# Side-chain replacements in a minibinder against a DUF1232 protein

The starting design is a 66-residue minibinder, an N-terminal loop followed by two helices, modelled against a DUF1232 domain-containing protein from Xanthomonadales. All structures and outcomes described here come from computation, and none from experiment.

Target sequence: MRISFVLEAEDIARFHAALARAERLADCMDEFEVVATAKEALDTLPLASAPSYVRQRLVCVQQMILMLEDEAWCLPLDERREVLRTLIYFADPEDLIPDDVAVIGLLDDAIMLELLLRRLRHVIDAYRDFCNYRRELEAAGAPAGPARGVLLARRRDALRQRMRRRIARVDTAPAAEGAAGDPPRSAR

Starting binder sequence: GHGWRPVTEQEMREFGEFMDEIFEELFPEVVAEYGSPDTPEAQAFKARMKQMRADRLRFIWDYFNN

Predicted structure:
């Protein structure tokens, strides 16, 4: 195994540019184009041989794509925009080492992607819970049709409200531990 | 402003812990490559990982909160 020790000011500027690009393009790129580009980026990566920390992150990217395409979930616009922004960052063509996918060369990219994925954890968790509920309904033999549709819609709406409450709690959490209130529970 | 929401201090701590976990996973492999943790190469790796951790946390805080 070999780890690059070269971390230069150019690396920070590259991450700044990629984040700024994703922020800018999330407002103007066609969602189908974003998804297609992200799928293509996944297809070029050696998932089977990738390190655990890379592979786990790529699984999350796959789940974000599935979530965007799932009409039964119908991800709300605010959260959809954040997912699209993360996918644009993931698929950014400014990666200088596309054919040199050494185990260590993906470390820095995996670290930055993890930041973005942690910010989406409540969105991804809500979708996973919805998928689990849908599978449970199908396994219990609930008939297709209006009754199943009502149950799915009610669960979806409850999960999306929970998601938004958890996101809002993060946005308003105290800046430091030891403030007068309790810290956010997401850490413990 | 930009579309990225501000980052909290708790999120920064969690992200720092994530980087520490990755470093702990990788350091034994570095030691095996260079022979012991006391070699100049293994010590340089530790120092560089500390610098990377600090640089990334500083960049993230500055970007998302300014």
């Amino acid at each position: 195994m070999r780890i690059s020790f070269v971390l230069e000011a150019e690396d920070i500027a590259r991450f700044h540019a990629a984040l700024a690009r994703a922020e800018r393009l999330a407002d103007c790129m066609d969602e189908f184009e974003v998804v297609a580009t992200a799928k293509e980026a996944l297809d070029t990566l050696p998932l089977a041989s990738a390190p655990s920390y890379v592979r786990q992150r790529l699984v999350c990217v796959q789940q974000m794509i599935l979530m965007l395409e799932d009409e039964a979930w119908c991800l709300p616009l605010d959260e959809r925009r954040e997912v699209l922004r993360t996918l644009i960052y993931f698929a950014d063509p400014e990666d200088l080492i596309p054919d040199d996918v050494a185990v260590i060369g993906l470390l820095d990219d995996a670290i930055m992607l993890e930041l973005l994925l942690r910010r989406l954890r409540h969105v991804i968790d809500a979708y996973r819970d919805f998928c689990n509920y849908r599978r449970e309904l199908e396994a219990a033999g609930a008939p297709a049709g209006p009754a199943r549709g009502v149950l799915l819609a009610r669960r979806r709406d409850a999960l999306r409200q929970r998601m938004r409450r958890r996101i809002a709690r993060v946005d308003t959490a105290p800046a430091a531990e030891g403030a007068a209130g309790d810290p956010p529970r997401s850490a413990r | 402003g930009h579309g990225w929401r501000p980052v909290t201090e708790q999120e920064m701590r969690e992200f720092g812990e994530f980087m520490d976990e990755i470093f702990e996973e990788l350091f034994p492999e570095v030691v095996a490559e260079y022979g012991s943790p006391d070699t100049p190469e293994a010590q340089a790796f530790k120092a560089r990982m500390k610098q990377m951790r600090a640089d990334r946390l500083r960049f993230i805080w500055d970007y998302f909160n300014n």

The binder's loop places Trp4 against target Leu19, Glu23, Arg85 and Leu116. Its first helix lays Phe15, Phe18, Met19 and Ile22 along a largely nonpolar strip formed by target Tyr53, Leu107, Ile111 and Leu115, while Glu11 and Glu14 pair with target Arg119 and Arg121. Its second helix runs from target Phe5 and Leu7 to the helical surface around target Phe15 and Leu19. Each step alters the current lead, initially this design, and is judged against it.

## Step 1: H2N

Binder His2 rests on target Glu23 and hydrogen-bonds to it through its backbone. The predicted effect of H2N on binding is neutral, and the lead is unchanged. Asn2 has no steady target contact, which suggests that the histidine contributes little here.

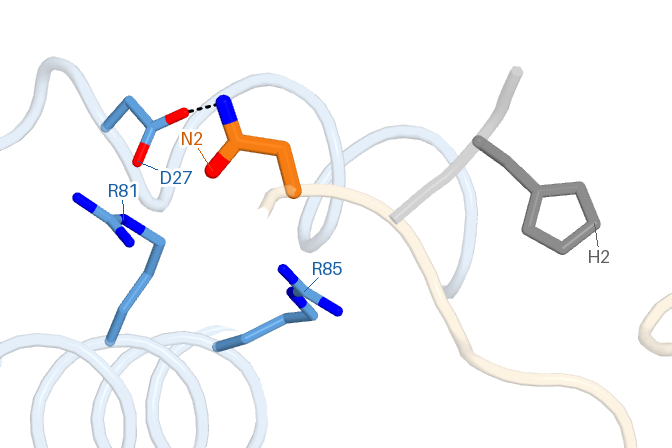
H2N near target Asp27, Arg81 and Arg85, with the old binder laid onto the new pose, the old side chain gray, the new one orange and target residues blue. Dashes in these pictures mark polar contacts in a single prediction; some don't hold up in repeat predictions, and the text doesn't count them.

## Step 2: M52Y

Binder Met52, in the second helix, packs against target Leu7. In the model, M52Y appears inconsequential for binding and is not retained. Tyr52 reaches target Ile104, Leu107, Asp108 and Ile111 and hydrogen-bonds to Asp108. The pose shifts, however, and binder Trp4 leaves target Glu23, so rearrangement may offset the added contacts.

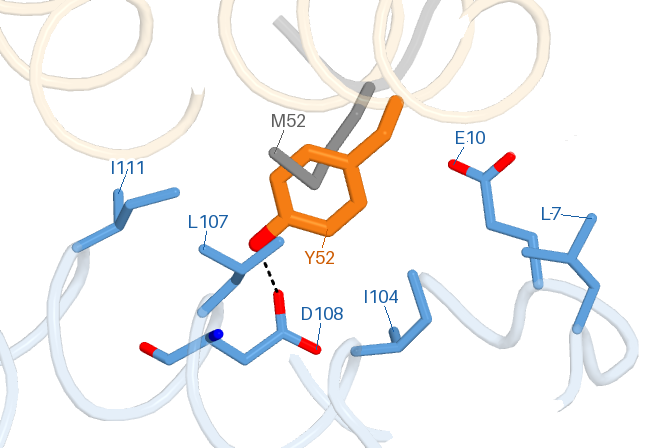
M52Y with target Leu7, Ile104, Leu107, Asp108 and Ile111.

## Step 3: R48M

Binder Arg48 lies against target Phe5 and hydrogen-bonds to its backbone. After R48M, the binder is predicted to bind as before, so arginine stays. Met48 packs on target Ile3 and Phe5, but the hydrogen bond disappears and binder Phe45 loses its contact with Phe5, plausibly an even trade.

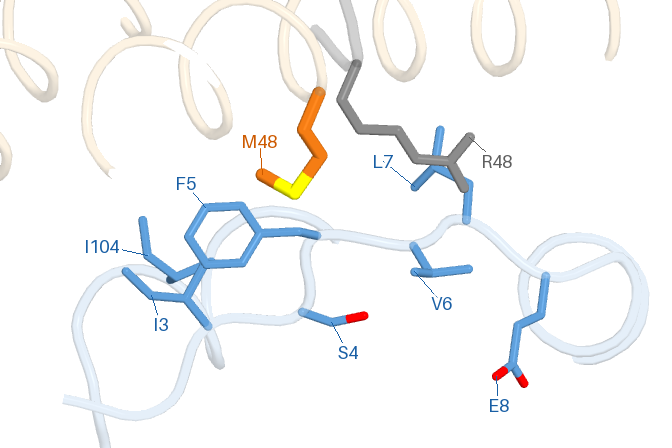
R48M beside target Ile3 and Phe5.

## Step 4: R56M

Binder Arg56, also in the second helix, packs on target Ile12 and Phe15 and forms a salt bridge with target Asp108. The computed effect of R56M on binding is positive, and this design becomes the current lead. Met56 sits among target Leu7, Phe15, Ile111 and Met112. A flexible, uncharged side chain probably suits these nonpolar surroundings well enough to make up for the salt bridge.

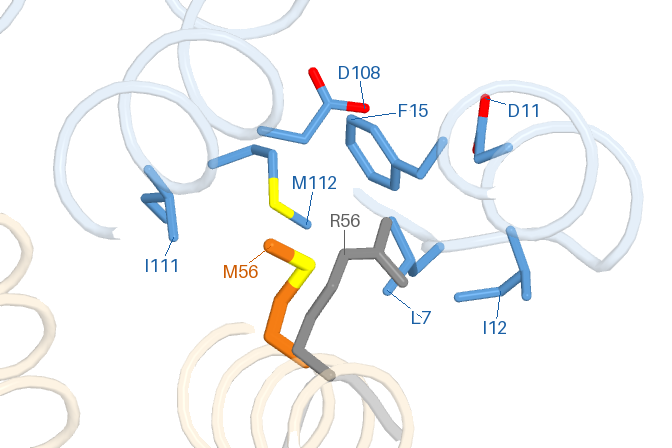
R56M among target Leu7, Phe15, Asp108, Ile111 and Met112.

## Step 5: E9D

Binder Glu9, early in the first helix, has no steady partner on the target. E9D appears to leave predicted binding unchanged and is set aside. Asp9 only grazes Ala176 and Glu177 in the target's C-terminal tail, probably too lightly to matter.

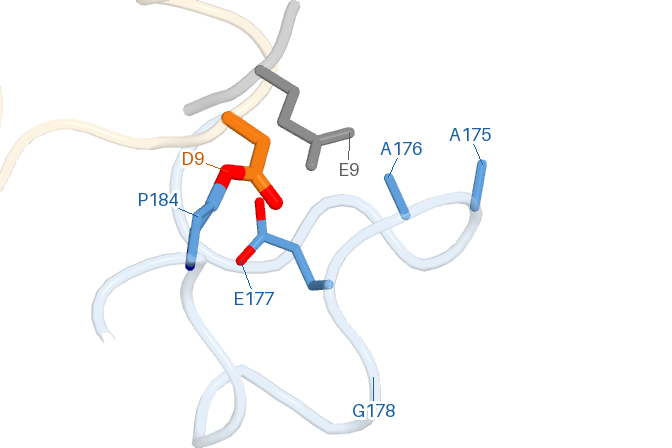
E9D near target Ala176 and Glu177.

## Step 6: R48I

In the current lead, binder Arg48 merely brushes target Phe5. After R48I, the binder is expected to bind about as well, and the lead stands. Ile48 packs on that ring and binder Phe45 regains contact with it. As with methionine, a nonpolar residue here seems tolerated without being an advantage.

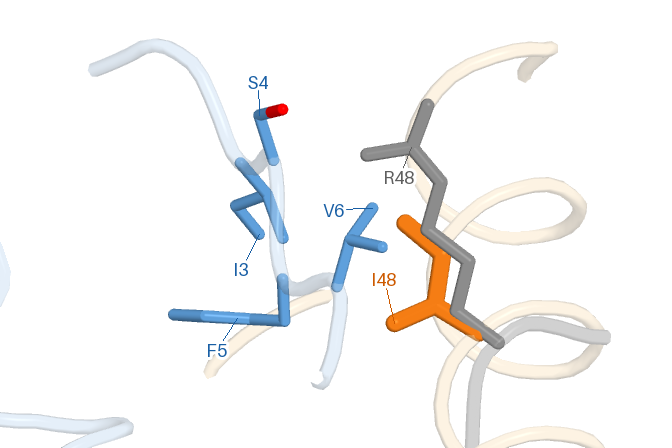
R48I beside target Ile3, Ser4, Phe5 and Val6.

## Step 7: R5N

Binder Arg5, in the loop, forms salt bridges with target Glu82 and Asp171, and both packs against and hydrogen-bonds with the like-charged target Arg119. The modelled effect of R5N on binding is neutral, and it is not adopted. Asn5 keeps only the hydrogen bond from its own backbone to Arg119. Relief from repulsion may balance the lost ion pairs.

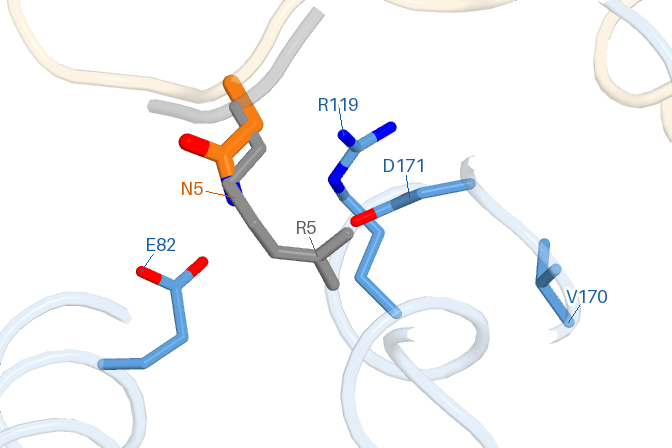
R5N with target Glu82, Arg119 and Asp171.

## Step 8: E9V

Binder Glu9, still without a steady target contact, is replaced by valine. E9V appears immaterial to predicted binding, so glutamate remains. Val9 packs on target Pro184, while contacts with the target's N-terminus are reshuffled. Neither shortening the acid nor removing it registers, suggesting a permissive position.

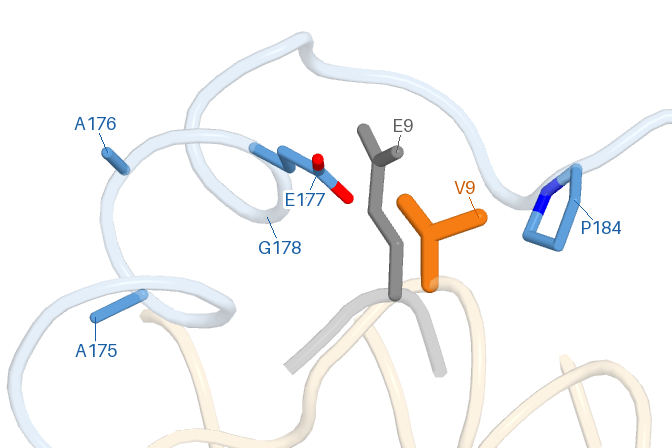
E9V near target Ala176 and Pro184.

## Step 9: R48Q/R58Q/Y63F

All three positions lie in the binder's second helix. Arg48 grazes target Phe5, Arg58 has no steady contact, and Tyr63 packs on target His16 and Leu19 while hydrogen-bonding to the backbone of target Ala20. After R48Q/R58Q/Y63F, the binder is predicted to bind more tightly, and all three replacements pass into the current lead.

Gln48 packs on target Phe5 and Val6 and hydrogen-bonds to the Phe5 backbone. Gln58 finds no steady partner, and Phe63 keeps the ring packing without the hydrogen bond. A better fit at the target's N-terminus or the reduced positive charge could be responsible, but no single replacement can be credited.

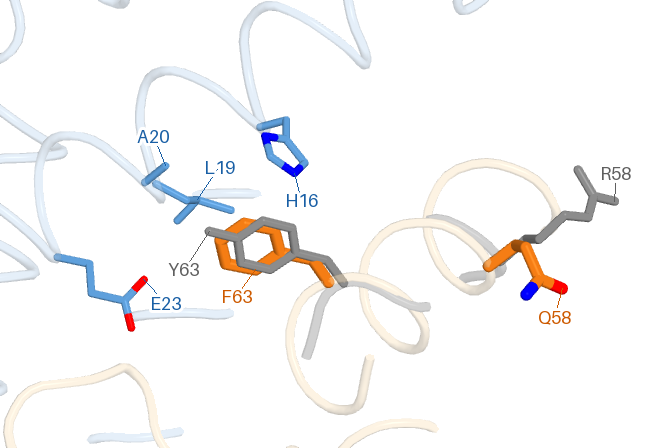
Y63F and R58Q, shown with target His16, Leu19, Ala20 and Glu23.

## Step 10: F15L/M56R/F63Y

Binder Phe15 packs on target Ile111 and Leu115, binder Met56 on target Leu7, Phe15 and Ile111, and binder Phe63 on target His16 and Leu19. The combined effect of F15L/M56R/F63Y on predicted binding is neutral, and none is kept.

The pose shifts. Leu15 meets target Glu114 and Leu115, Arg56 recovers its salt bridge with target Asp108, and Tyr63 packs as phenylalanine did. Two earlier replacements are thus reversed at no net cost. Leu15 or the new pose may compensate, so the benefit of Met56 may depend on context.

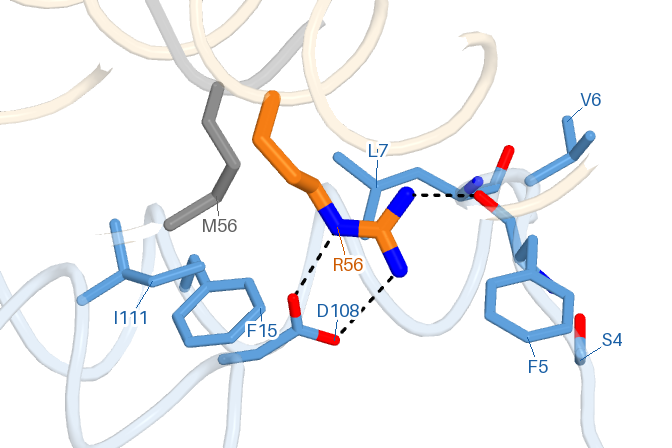
M56R with target Phe5, Leu7, Phe15, Asp108 and Ile111.

## Step 11: F64E

Binder Phe64, at the end of the second helix, packs on target Leu19, Leu115 and Arg119. F64E appears strongly detrimental to predicted binding and is rejected. Glu64 still touches Leu115 and gains a salt bridge with Arg119, but the pose shifts, binder Trp4 loses its packing and hydrogen bond with target Leu19, and binder Gly3 lets go of target Arg85. The ring probably completes a nonpolar cluster that also seats the binder's loop, a role a carboxylate cannot fill.

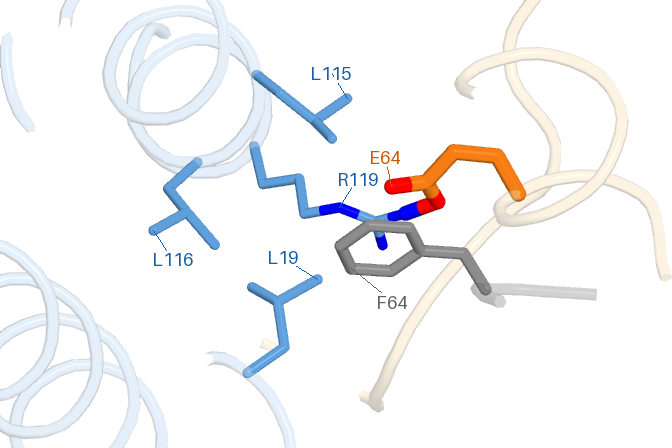
F64E among target Leu19, Leu115, Leu116 and Arg119.

## Step 12: F15I

Binder Phe15, in the first helix, rests on target Ile111 and Leu115. After F15I, the binder is expected to bind more tightly, and this variant becomes the current lead. Ile15 keeps both contacts and adds target Glu114, while binder Met49 and Asp55 settle onto target Leu107 and Leu7, respectively. A smaller aliphatic side chain may let the helices sit more snugly, which would also fit a compensating role for leucine in step 10.

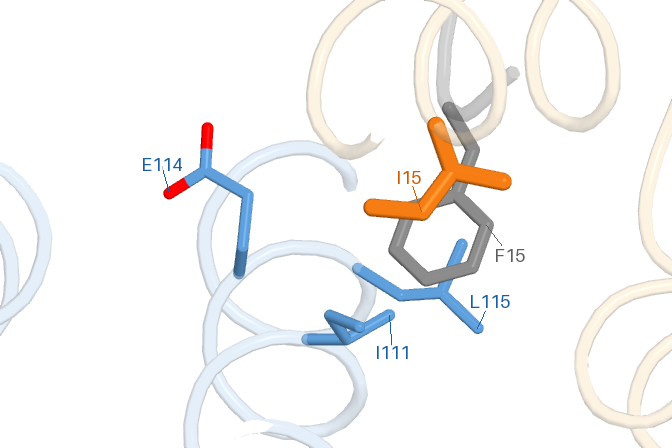
F15I against target Ile111, Glu114 and Leu115.

## Step 13: D55S

Binder Asp55, in the second helix, lies against target Leu7. The predicted effect of D55S on binding is neutral, and aspartate is retained. Ser55 touches the same leucine, so the contact probably owes little to the charge.

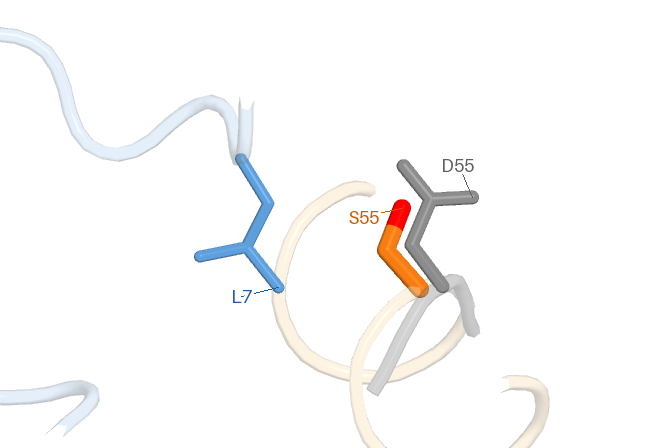
D55S beside target Leu7.

## Step 14: M49W

Binder Met49 packs between target Phe5 and Leu107. M49W appears inconsequential for modelled binding and is not carried forward. Trp49 has the same partners, while binder Ile15 loses target Ile111 and binder Met52 trades target Leu107 for Phe5. The extra bulk seems only to redistribute the packing.

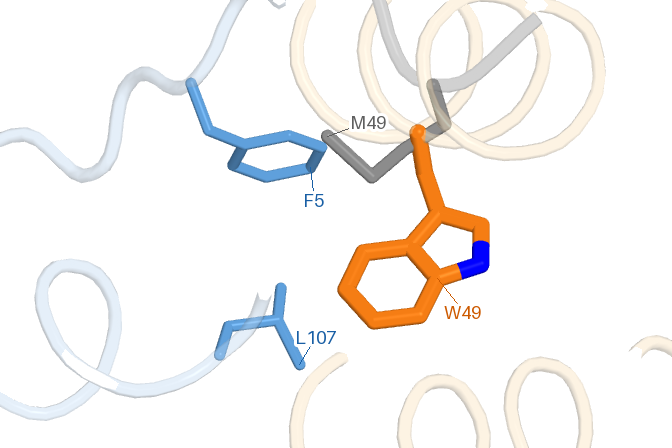
M49W with target Phe5 and Leu107.

## Step 15: L26I

Binder Leu26, late in the first helix, lightly touches target Tyr53 and Leu107. After L26I, predicted binding stays about the same, as does the lead. Ile26 packs on target Phe5 and Tyr53, but binder Gln48 no longer packs on Phe5, so the gain and loss may cancel.

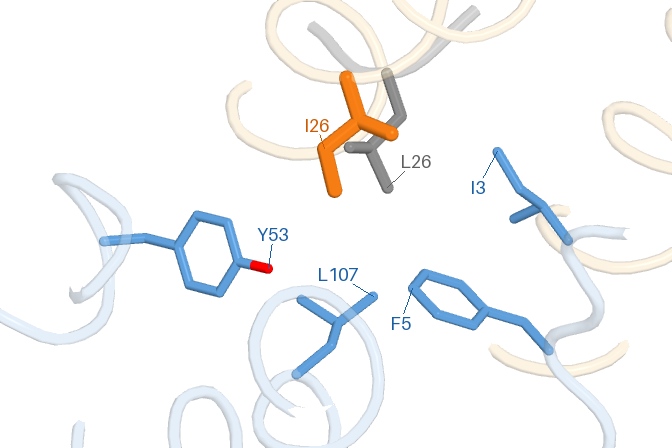
L26I near target Phe5, Tyr53 and Leu107.

## Step 16: I22V/F45I/M52Y

Binder Ile22 packs on target Tyr53 and Leu107, binder Phe45 on target Phe5, and binder Met52 now on target Leu107 and Asp108. The computed effect of I22V/F45I/M52Y on binding is neutral, and the set is dropped. Val22 and Ile45 preserve their predecessors' contacts. Tyr52 spreads to target Phe5, Leu7 and Ile111 and hydrogen-bonds to Asp108. As in step 2, its wider reach brings no net gain, although the smaller residues could mask a contribution.

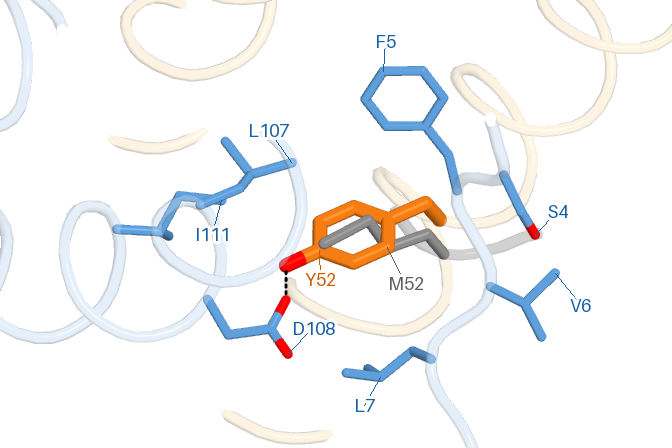
M52Y with target Phe5, Leu7, Leu107, Asp108 and Ile111.

## Step 17: E11D

Binder Glu11, in the first helix, forms a salt bridge with target Arg119. E11D appears to make no difference to predicted binding, and glutamate stays. Asp11 maintains the bridge, probably because the long arginine can reach either acid.

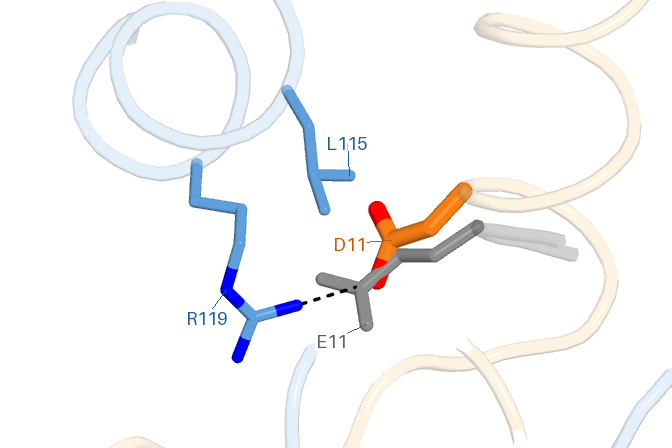
E11D with target Leu115 and Arg119.

## Step 18: H2N

In the current lead, binder His2 contacts target Glu23 only through a backbone hydrogen bond. After H2N, the binder is predicted to bind more tightly, and the replacement is kept. Asn2 hardly touches Glu23, so local contacts do not explain the result. Elsewhere, binder Val7 forms a backbone hydrogen bond with target Ala176, and binder Glu9 packs on Ala176 and hydrogen-bonds to target Ser186. Since H2N was neutral in step 1, its value seems to depend on the intervening changes, perhaps through engagement of the target's tail.

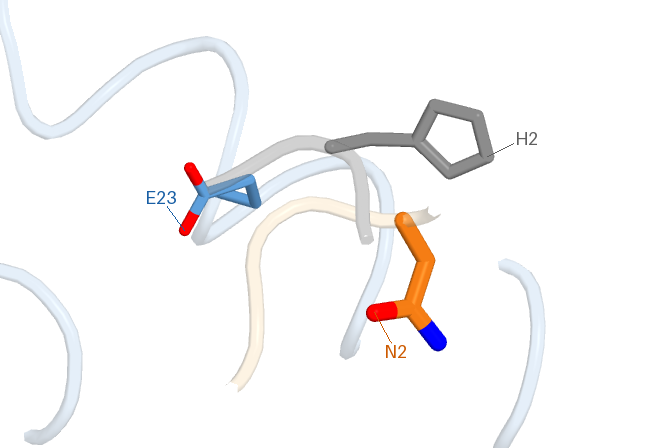
H2N beside target Glu23.

## The final design

The best design overall carries H2N/F15I/R48Q/R56M/R58Q/Y63F. It is predicted to bind far better than the starting design, and its interface is modelled with confidence.

Final binder sequence: GNGWRPVTEQEMREIGEFMDEIFEELFPEVVAEYGSPDTPEAQAFKAQMKQMRADMLQFIWDFFNN

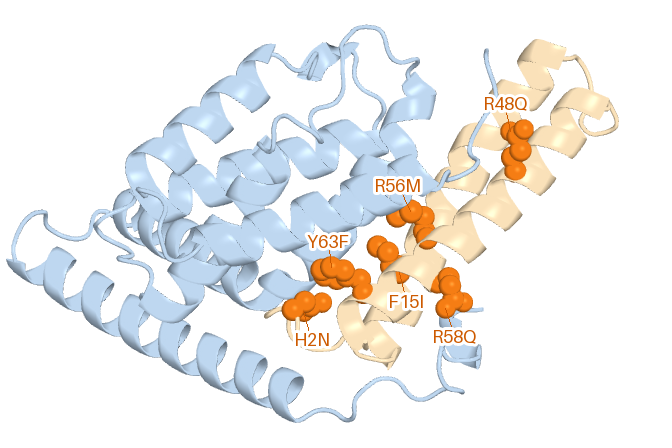
The whole final complex, with the target pale blue, the binder pale orange and side chains that differ from the start as orange spheres.

## What the target wants from a binder

The predictions favor a continuous nonpolar face over target Phe15, Leu19, Leu107, Ile111, Met112 and Leu115. Binder Phe64 and Trp4 hold one end around target Leu19, and the evidence most clearly supports keeping the nonpolar ring at 64. In the middle, isoleucine is favored over phenylalanine at binder position 15, and methionine over arginine at 56, at least when changed alone. Binder Phe18, Phe59 and Ile60 extend this face, although they, like Trp4, are never varied.

At the rim, binder acids at 11 and 14 meet target Arg118, Arg119 and Arg121, and either acid serves at 11. Binder Gln48, Gln58 and Phe63 are supported only as a group, and Asn2 only in the later background. Binder Met12, Gln58 and Trp61 also contact the target's tail in the final model, but their contribution there is not isolated.

The models argue chiefly against putting an acid in the nonpolar cluster at binder position 64, even to gain a salt bridge. Larger aromatics at 49 or 52, and the single replacements tried at 5, 9, 26 and 55, bring no predicted gain. Added contacts alone are therefore a poor guide to predicted binding on this surface.